# Fitting a minibinder to an exposed strand of corrinoid adenosyltransferase

An exposed β-strand poses a two-part chemical problem. Its backbone needs hydrogen-bond partners to replace water, while its side chains mix greasy and charged groups that call for different neighbors. The target here, a corrinoid adenosyltransferase from unclassified Mycoplasmatota (possibly a single domain of it), presented such a strand beside a tyrosine-rich helix. All structures and binding outcomes below were computed, and none came from an experiment.

Target sequence: MKIYTKKGDSGETDLLVRRVKKNDLHIEVNGQIDEVMATILVAKQHINDQKTLEILDQIHYTFYQMAYEIALDDINQCKVFEKDVDFLENEIDSMDEKLEKLTKFIQLDENPAQAWLNMCRVKSRALERVLVELDSHKKINPYTLKYVNRLSDFFFTLGRSH

Starting 87-residue binder: SEMDRVFKLHPEIGEEIDRQLNEVRTDDSGDDDFVVLIHVNIGNYVLNVTIDPNGDGTVTQTITLSRKITGKSETVTITLPKKKKGQ

The predicted pose of the binder on its target:
């Protein structure tokens, strides 16, 4: 496995090259991150609430930071932080205060926004599975694991609000 | 395209990607069980490159440029034959 870094003129450009086996979990993790990000962008096409769009944009930006962190593969260069987890937990709590308690199974597919937010939930759970597997081989940032775990709850709760 | 503009402004990135592609294309080890991953952070953009020897004598390169804030992206894929040693 080869890894090297090349910095740009201003230090704003960072180039990482890695040679990995085709079954390397980093390839699968990168693919799953891209799938969640793409699904969020589709969900946004069906959402008109400006506050919700801003929250989704923040999550999308955190996923960019997550992808960069995974590419760095260095526990001392984490890019997802406790504050990112706090952000999700606070938004979940805020929405939960307005929603009725669940006493039965519900379906999240009555309109396109709700259906795509449910797909975001499904893809977040898929990403969590490959991150847990990656962590079992080499410890990764625990805030990234917690963030993705909370994210499935966030999309479930957001879907109930739509 | 936005990708063309980024490569024009940052020719060293294109040069490195081409170097990696040529290294894979000229590799005569017979080991095709690897992928070269290139991740480039460029201001408001991310560039992701995969260079994948297909096992049939060809190499596929995929380049995706994404905007960090909006996530809008463009992707280019090319497949090229491996270069024969001594030809």
């Amino acid at each position: 496995m080869k890894i090297y870094t090349k910095k740009g003129d201003s230090g704003e450009t960072d180039l990482l090259v890695r040679r990995v086996k085709k079954n390397d979990l980093h390839i699968e993790v990168n693919g799953q991150i891209d799938e969640v990000m793409a699904t969020i962008l589709v969900a946004k096409q069906h959402i008109n609430d400006q506050k919700t769009l801003e929250i989704l944009d923040q999550i999308h930006y955190t996923f960019y930071q997550m992808a960069y962190e995974i590419a760095l593969d260095d526990i001392n260069q984490c890019k997802v932080f406790e504050k990112d987890v706090d952000f999700l937990e606070n938004e979940i709590d805020s929405m939960d205060e307005k929603l009725e308690k669940l006493t039965k199974f519900i379906q999240l597919d009555e309109n396109p926004a709700q259906a795509w937010l449910n797909m975001c939930r499904v893809k977040s759970r898929a990403l969590e599975r490959v991150l847990v597997e990656l962590d079992s081989h080499k410890k990764i940032n625990p805030y990234t694991l917690k963030y993705v775990n909370r994210l499935s709850d966030f999309f479930f709760t957001l879907g109930r609000s739509h | 395209s936005e990708m063309d503009r980024v490569f024009k402004l940052h020719p060293e990135i294109g040069e490195e990607i081409d170097r990696q592609l040529n290294e894979v294309r000229t590799d005569d080890s017979g080991d095709d069980d690897f992928v070269v991953l290139i991740h480039v952070n460029i201001g408001n953009y991310v560039l992701n490159v995969t260079i994948d020897p297909n096992g049939d004598g060809t190499v596929t390169q995929t380049i995706t440029l994404s905007r960090k804030i909006t996530g809008k992206s463009e992707t280019v894929t090319i497949t090229l034959p491996k270069k024969k040693k001594g030809q």

In the starting model, binder Val35, Leu37, His39 and Asn41 of the first strand made backbone hydrogen bonds with target Val20, Arg18, Leu16 and Asp14, respectively. Every mutation below was made in the binder, and each variant was built on the running best and compared with it.

## The first strand and its neighbors

F34L/V46M left predicted affinity essentially unchanged, so the starting design remained the running best. Binder Phe34 had rested on target Arg19, whereas leucine leaned on target Lys21. On the second strand, methionine kept valine's contact with target Tyr64.

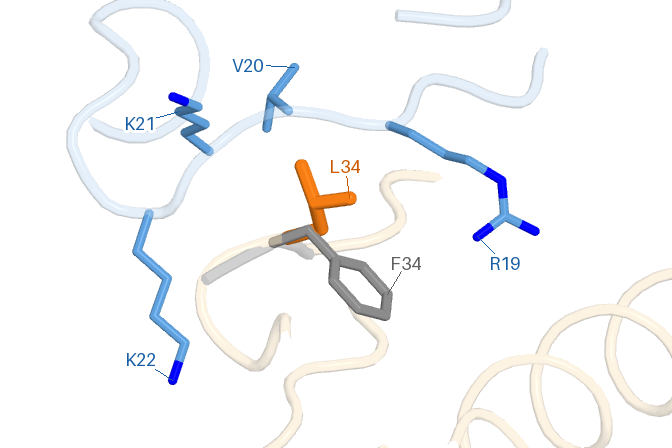
F34L is shown near target Arg19 and Lys21, with the old side chain gray, the new one orange and target residues blue. The close-ups each come from a single predicted structure, whose polar contacts are dashed; a bond that most other predictions lack is treated as absent in the text.

V24A/L37R was computed to be unfavorable, and no reliable bound structure emerged. Binder Val24, on the second helix, had only grazed target Arg19, but Leu37 had packed against target Val20. A charged arginine may have suited that nonpolar contact poorly.

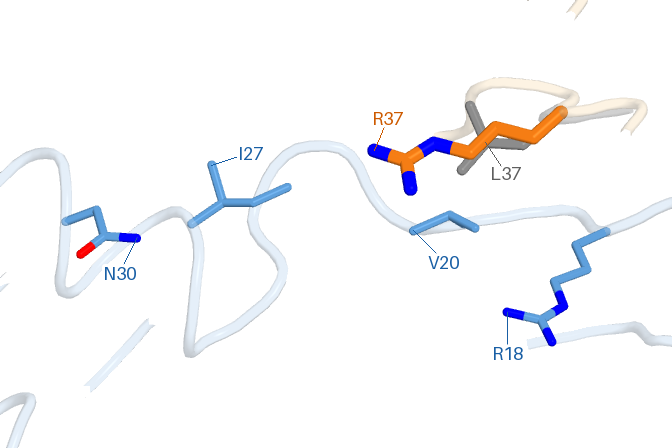
L37R is shown with target Arg18, Val20, Ile27 and Asn30.

L37A/P53R was inferior by the score, again without a trustworthy pose. Alanine may have been too short to cover target Val20. Binder Pro53, whose backbone had hydrogen-bonded to target Lys22, also became a positive residue beside that lysine, so either mutation could have been responsible.

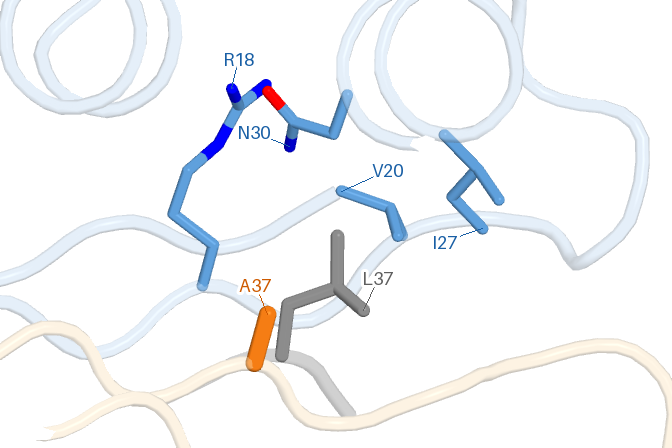
L37A is shown with target Arg18, Val20, Ile27 and Asn30.

For E16L/F34N, predicted affinity was lower and the binder's placement uncertain. Binder Glu16, on the second helix, had touched target Tyr4 and Leu15 and formed a salt bridge with target Lys6. Leucine could not supply that charge, and asparagine offered target Arg19 less nonpolar surface than Phe34 had.

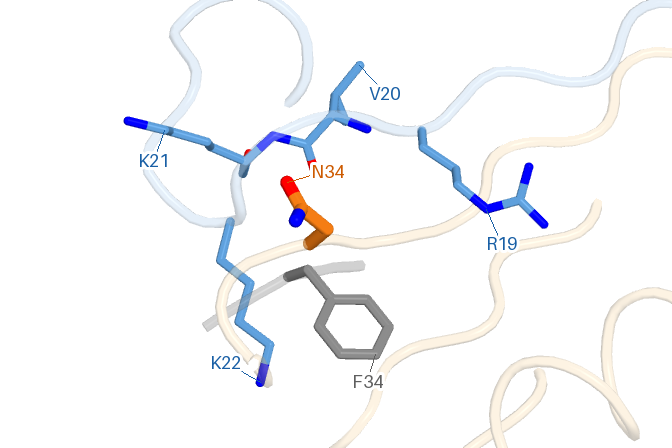
F34N is shown beside target residues Arg19 through Lys22.

H39F/K83L was computed to be strongly favorable and became the running best. Binder His39 had contacted Tyr68 and Ala71 on the target helix. Phenylalanine kept those contacts and the backbone bond, and added packing against target Leu16 and Ala67. A ring without polar nitrogens plausibly suited this greasy patch better. Binder loop position 83 had no persistent target contact before or after, making Phe39 the likelier cause, though it was not tested alone.

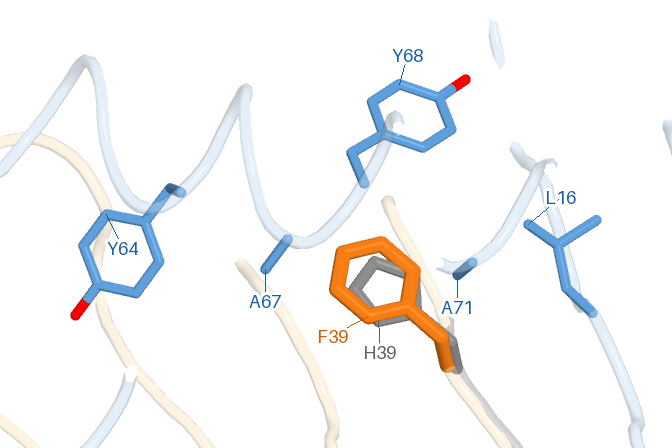
H39F is shown among target Leu16, Tyr64, Ala67, Tyr68 and Ala71.

## The loops and the near end of the strand

P53E/K68Y proved far inferior by the score. Glutamate preserved the backbone bond to target Lys22, and tyrosine, like binder Lys68 in its loop, lay against target Tyr61 and Tyr64. Elsewhere a salt bridge appeared, but binder Ile13 lost target Leu15 and binder Asn41 lost its packing on target Tyr68, suggesting a shifted fit.

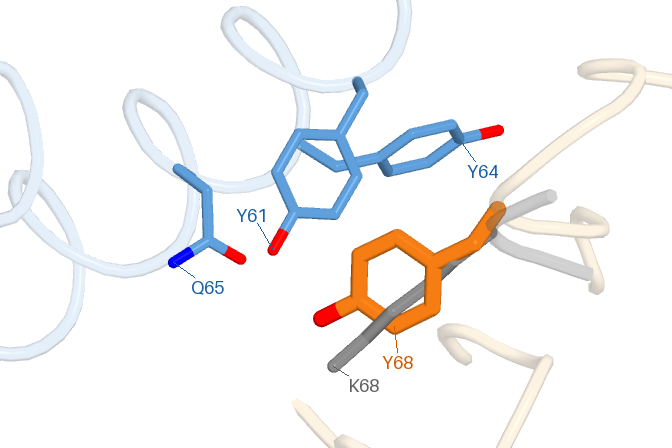
K68Y is shown with target Tyr61, Tyr64 and Gln65.

With D33Y/N54E, predicted affinity fell sharply. Both binder loop residues had only brushed the target around Lys22. Tyr33 gained a backbone bond to that lysine, while Glu54 made no lasting contact. Binder Asp27 lost its salt bridge with target Arg19, and binder Ile13 left target Leu15, losses that may have outweighed the new bond.

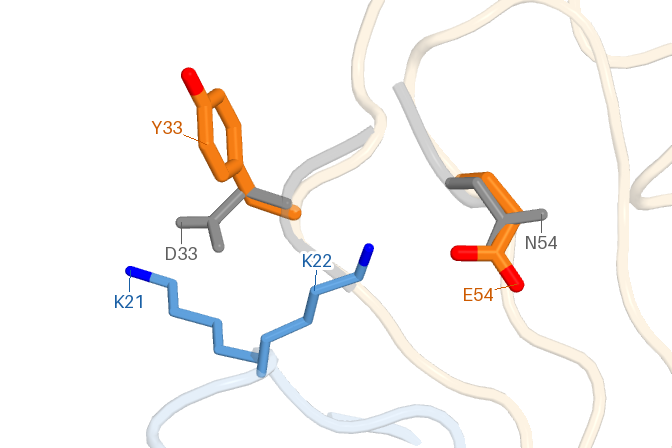
D33Y and N54E are shown near target Lys21 and Lys22.

V35Y/R67Y was computed to be highly unfavorable. Binder Tyr35 retained valine's contacts with target Lys22 and Ile27 and added packing on target Val20, while third-strand position 67 still only skimmed target Tyr64. The rings may have displaced the binder, since its Ile13, Asp27 and Phe39 lost target Leu15, Arg19 and Ala67, respectively.

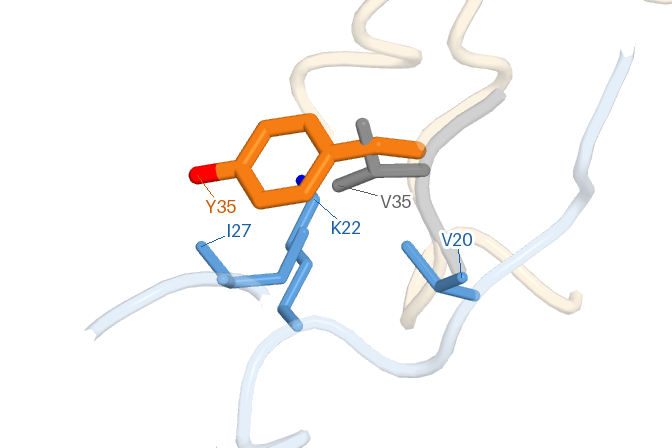
V35Y is shown with target Val20, Lys22 and Ile27.

## The middle and far end of the strand

I38V/N41E had a much lower predicted affinity. Valine still reached target Leu15 and Val17, as binder Ile38 had. Glutamate kept Asn41's backbone bond to target Asp14 but lost the packing on target Tyr68. Repulsion from target Asp14 and nearby Glu12 was a possible cause.

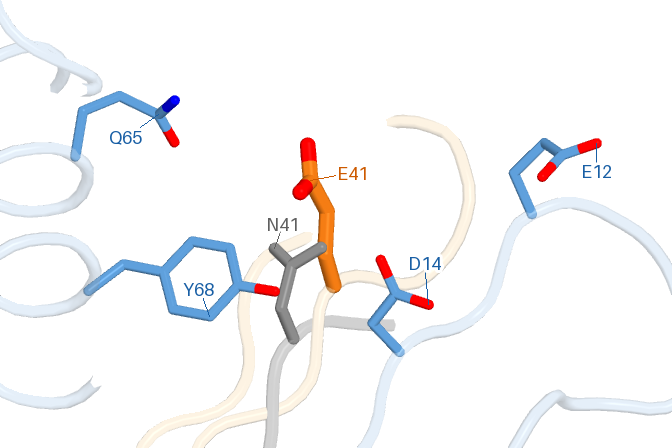
N41E is shown with target Glu12, Asp14, Gln65 and Tyr68.

E16S/I38G ranked as inferior by the score. Binder Ser16 still touched target Leu15, but glycine gave up Ile38's packing on target Leu15 and Val17. The backbone bond from binder Asn41 to target Asp14 also vanished, consistent with glycine's flexibility loosening the strand.

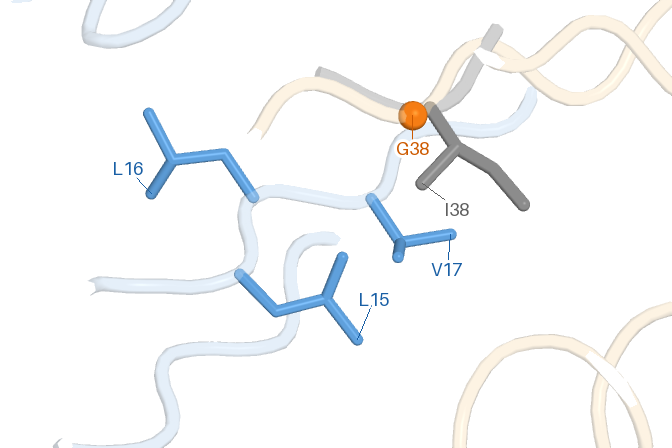
I38G is shown opposite target Leu15, Leu16 and Val17.

D32G/I42T was computed to be unfavorable. Threonine kept binder Ile42's packing on target Thr13 and added a hydrogen bond to it. In the loop, glycine lost binder Asp32's backbone bond to target Lys22, although neighboring Asp33 gained one. These trades did not clearly explain the result.

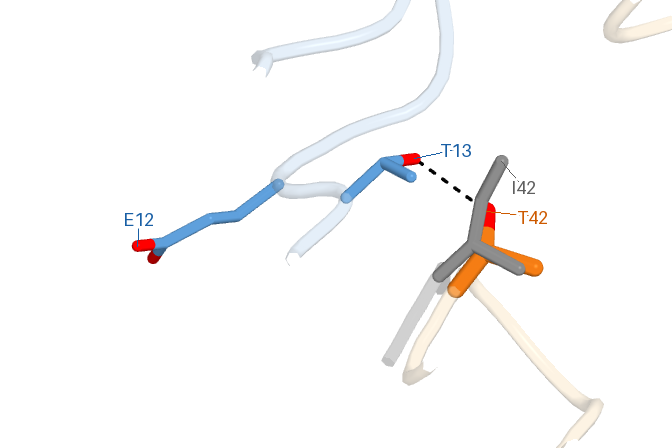
I42T is shown beside target Glu12 and Thr13.

Predicted affinity was far lower for L37I/F39L. Both binder positions kept their backbone bonds, but Ile37 no longer packed on target Val20, and Leu39 retained only target Tyr68 of the ring's four packing partners. Shape evidently mattered as well as hydrophobicity, although the two effects were not separated.

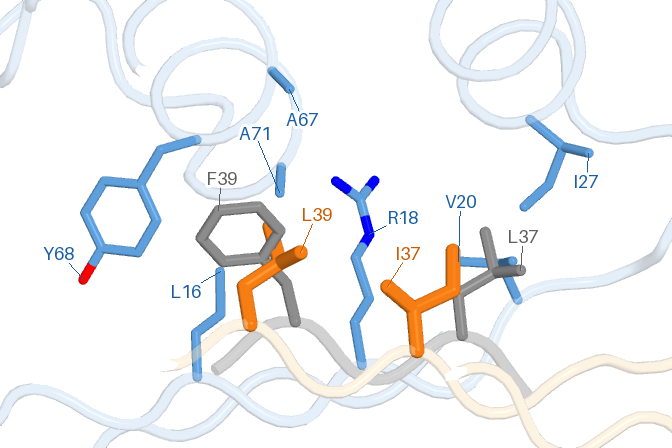
F39L and L37I are shown with target Leu16, Val20, Ala67, Tyr68 and Ala71.

## The second helix and the interface rim

N22E/R67V was superior by the score and was carried forward as the running best. Binder helix position 22 had no stable target contact as either residue, and Val67 only skimmed target Tyr64, as arginine had. Contacts did not explain the gain. Valine's preference for strands might have helped, as might a more negative binder facing a partly basic site.

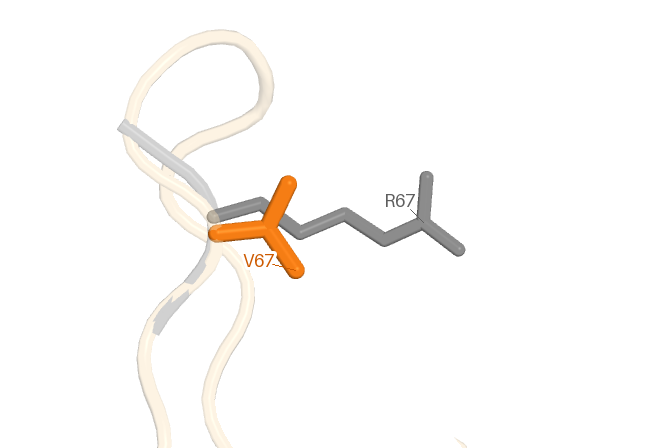
R67V is shown with no target residue close enough to be drawn.

I13W/F34D was computed to be very unfavorable. On the binder helix, tryptophan contacted target Thr13 in place of Leu15. Binder Asp34 traded packing on target Arg19 for a salt bridge with target Lys21. Further salt bridges formed, but binder Asp27's was lost, along with binder Asn41's hydrogen bond to the target Glu12 backbone. The new charge pairs apparently did not compensate.

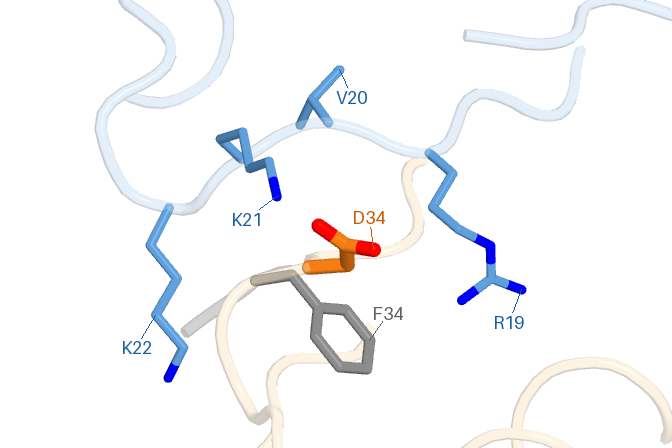
F34D is shown beside target residues Arg19 through Lys22.

E16N/K68Y came out far inferior by the score. Binder Asn16 kept target Leu15 but lost glutamate's contact with target Ile3. The new tyrosine again lay on target Tyr61 and Tyr64, and binder Asn41 lost both target Glu12 and Tyr68. Two variants now linked this ring with a disturbed Asn41, though neither isolated it.

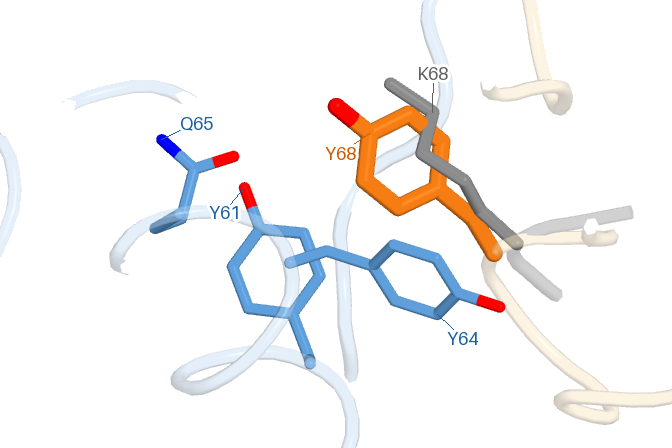
K68Y is shown against target Tyr61, Tyr64 and Gln65.

E12K/K68R lowered predicted affinity greatly. Binder helix residue Glu12 had only brushed target Tyr4, and lysine made no consistent contact. Arg68 kept target Tyr64 but lost target Tyr61, while binder Asp32, Asn41 and Ile42 each lost a contact. Positive charge alone thus seemed insufficient at position 68, though the charge reversal at position 12 may also have hurt.

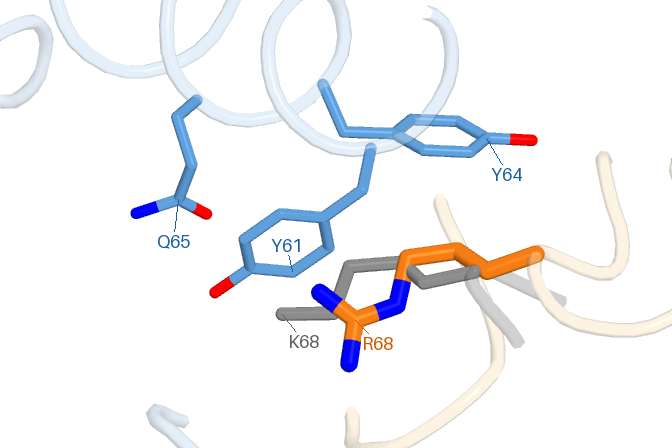
K68R is shown with target Tyr61, Tyr64 and Gln65.

## The strand face over target Leu15

I38P/V40N was computed to be strongly unfavorable and yielded no dependable complex. Binder Ile38 and Val40 had both covered target Leu15, with Ile38 also reaching target Val17. Proline lacks an amide hydrogen and probably distorted the strand, while asparagine put a polar group at a greasy contact.

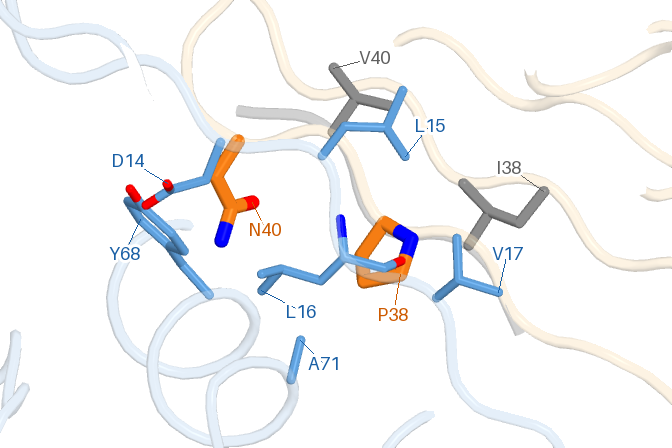
I38P and V40N, overlaid on the earlier design's pose, are shown with target Asp14 through Val17, Tyr68 and Ala71.

## What this target wants from a binder

The overall best design carried N22E/H39F/R67V/K83L. Its predicted affinity was far higher than the starting design's, and its interface was modelled with confidence.

Final sequence: SEMDRVFKLHPEIGEEIDRQLEEVRTDDSGDDDFVVLIFVNIGNYVLNVTIDPNGDGTVTQTITLSVKITGKSETVTITLPKLKKGQ

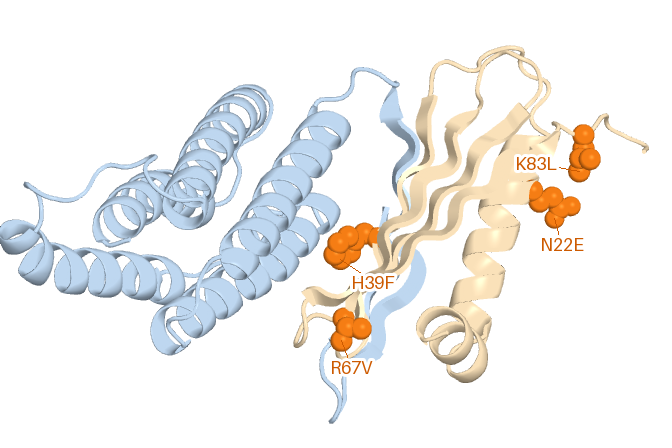
The final complex is shown with the target pale blue, the binder pale orange and side chains that differ from the start as orange spheres.

The predictions favored an intact binder strand, paired through the backbone at positions 35, 37, 39 and 41. Along it they favored phenylalanine at 39 against target Ala67, Tyr68 and Ala71, leucine at 37 against target Val20, compact valine at 35 and neutral asparagine at 41. Nonpolar binder Ile13, Ile38 and Val40 covered target Leu15.

At the rim, the preferred model kept binder Lys68 across target Tyr61 and Tyr64, with binder Asp27 and Asp52 paired to target Arg19 and Lys22. Binder position 34 tolerated leucine, but both variants with a polar residue there fared worse.

Because mutations came in pairs, these preferences remained inferences. The predictions argued against glycine or proline within the pairing strand, polar groups at its greasy contacts, bulkier residues at positions 13, 35 and 68, and new hydrogen bonds or salt bridges gained at the expense of existing packing.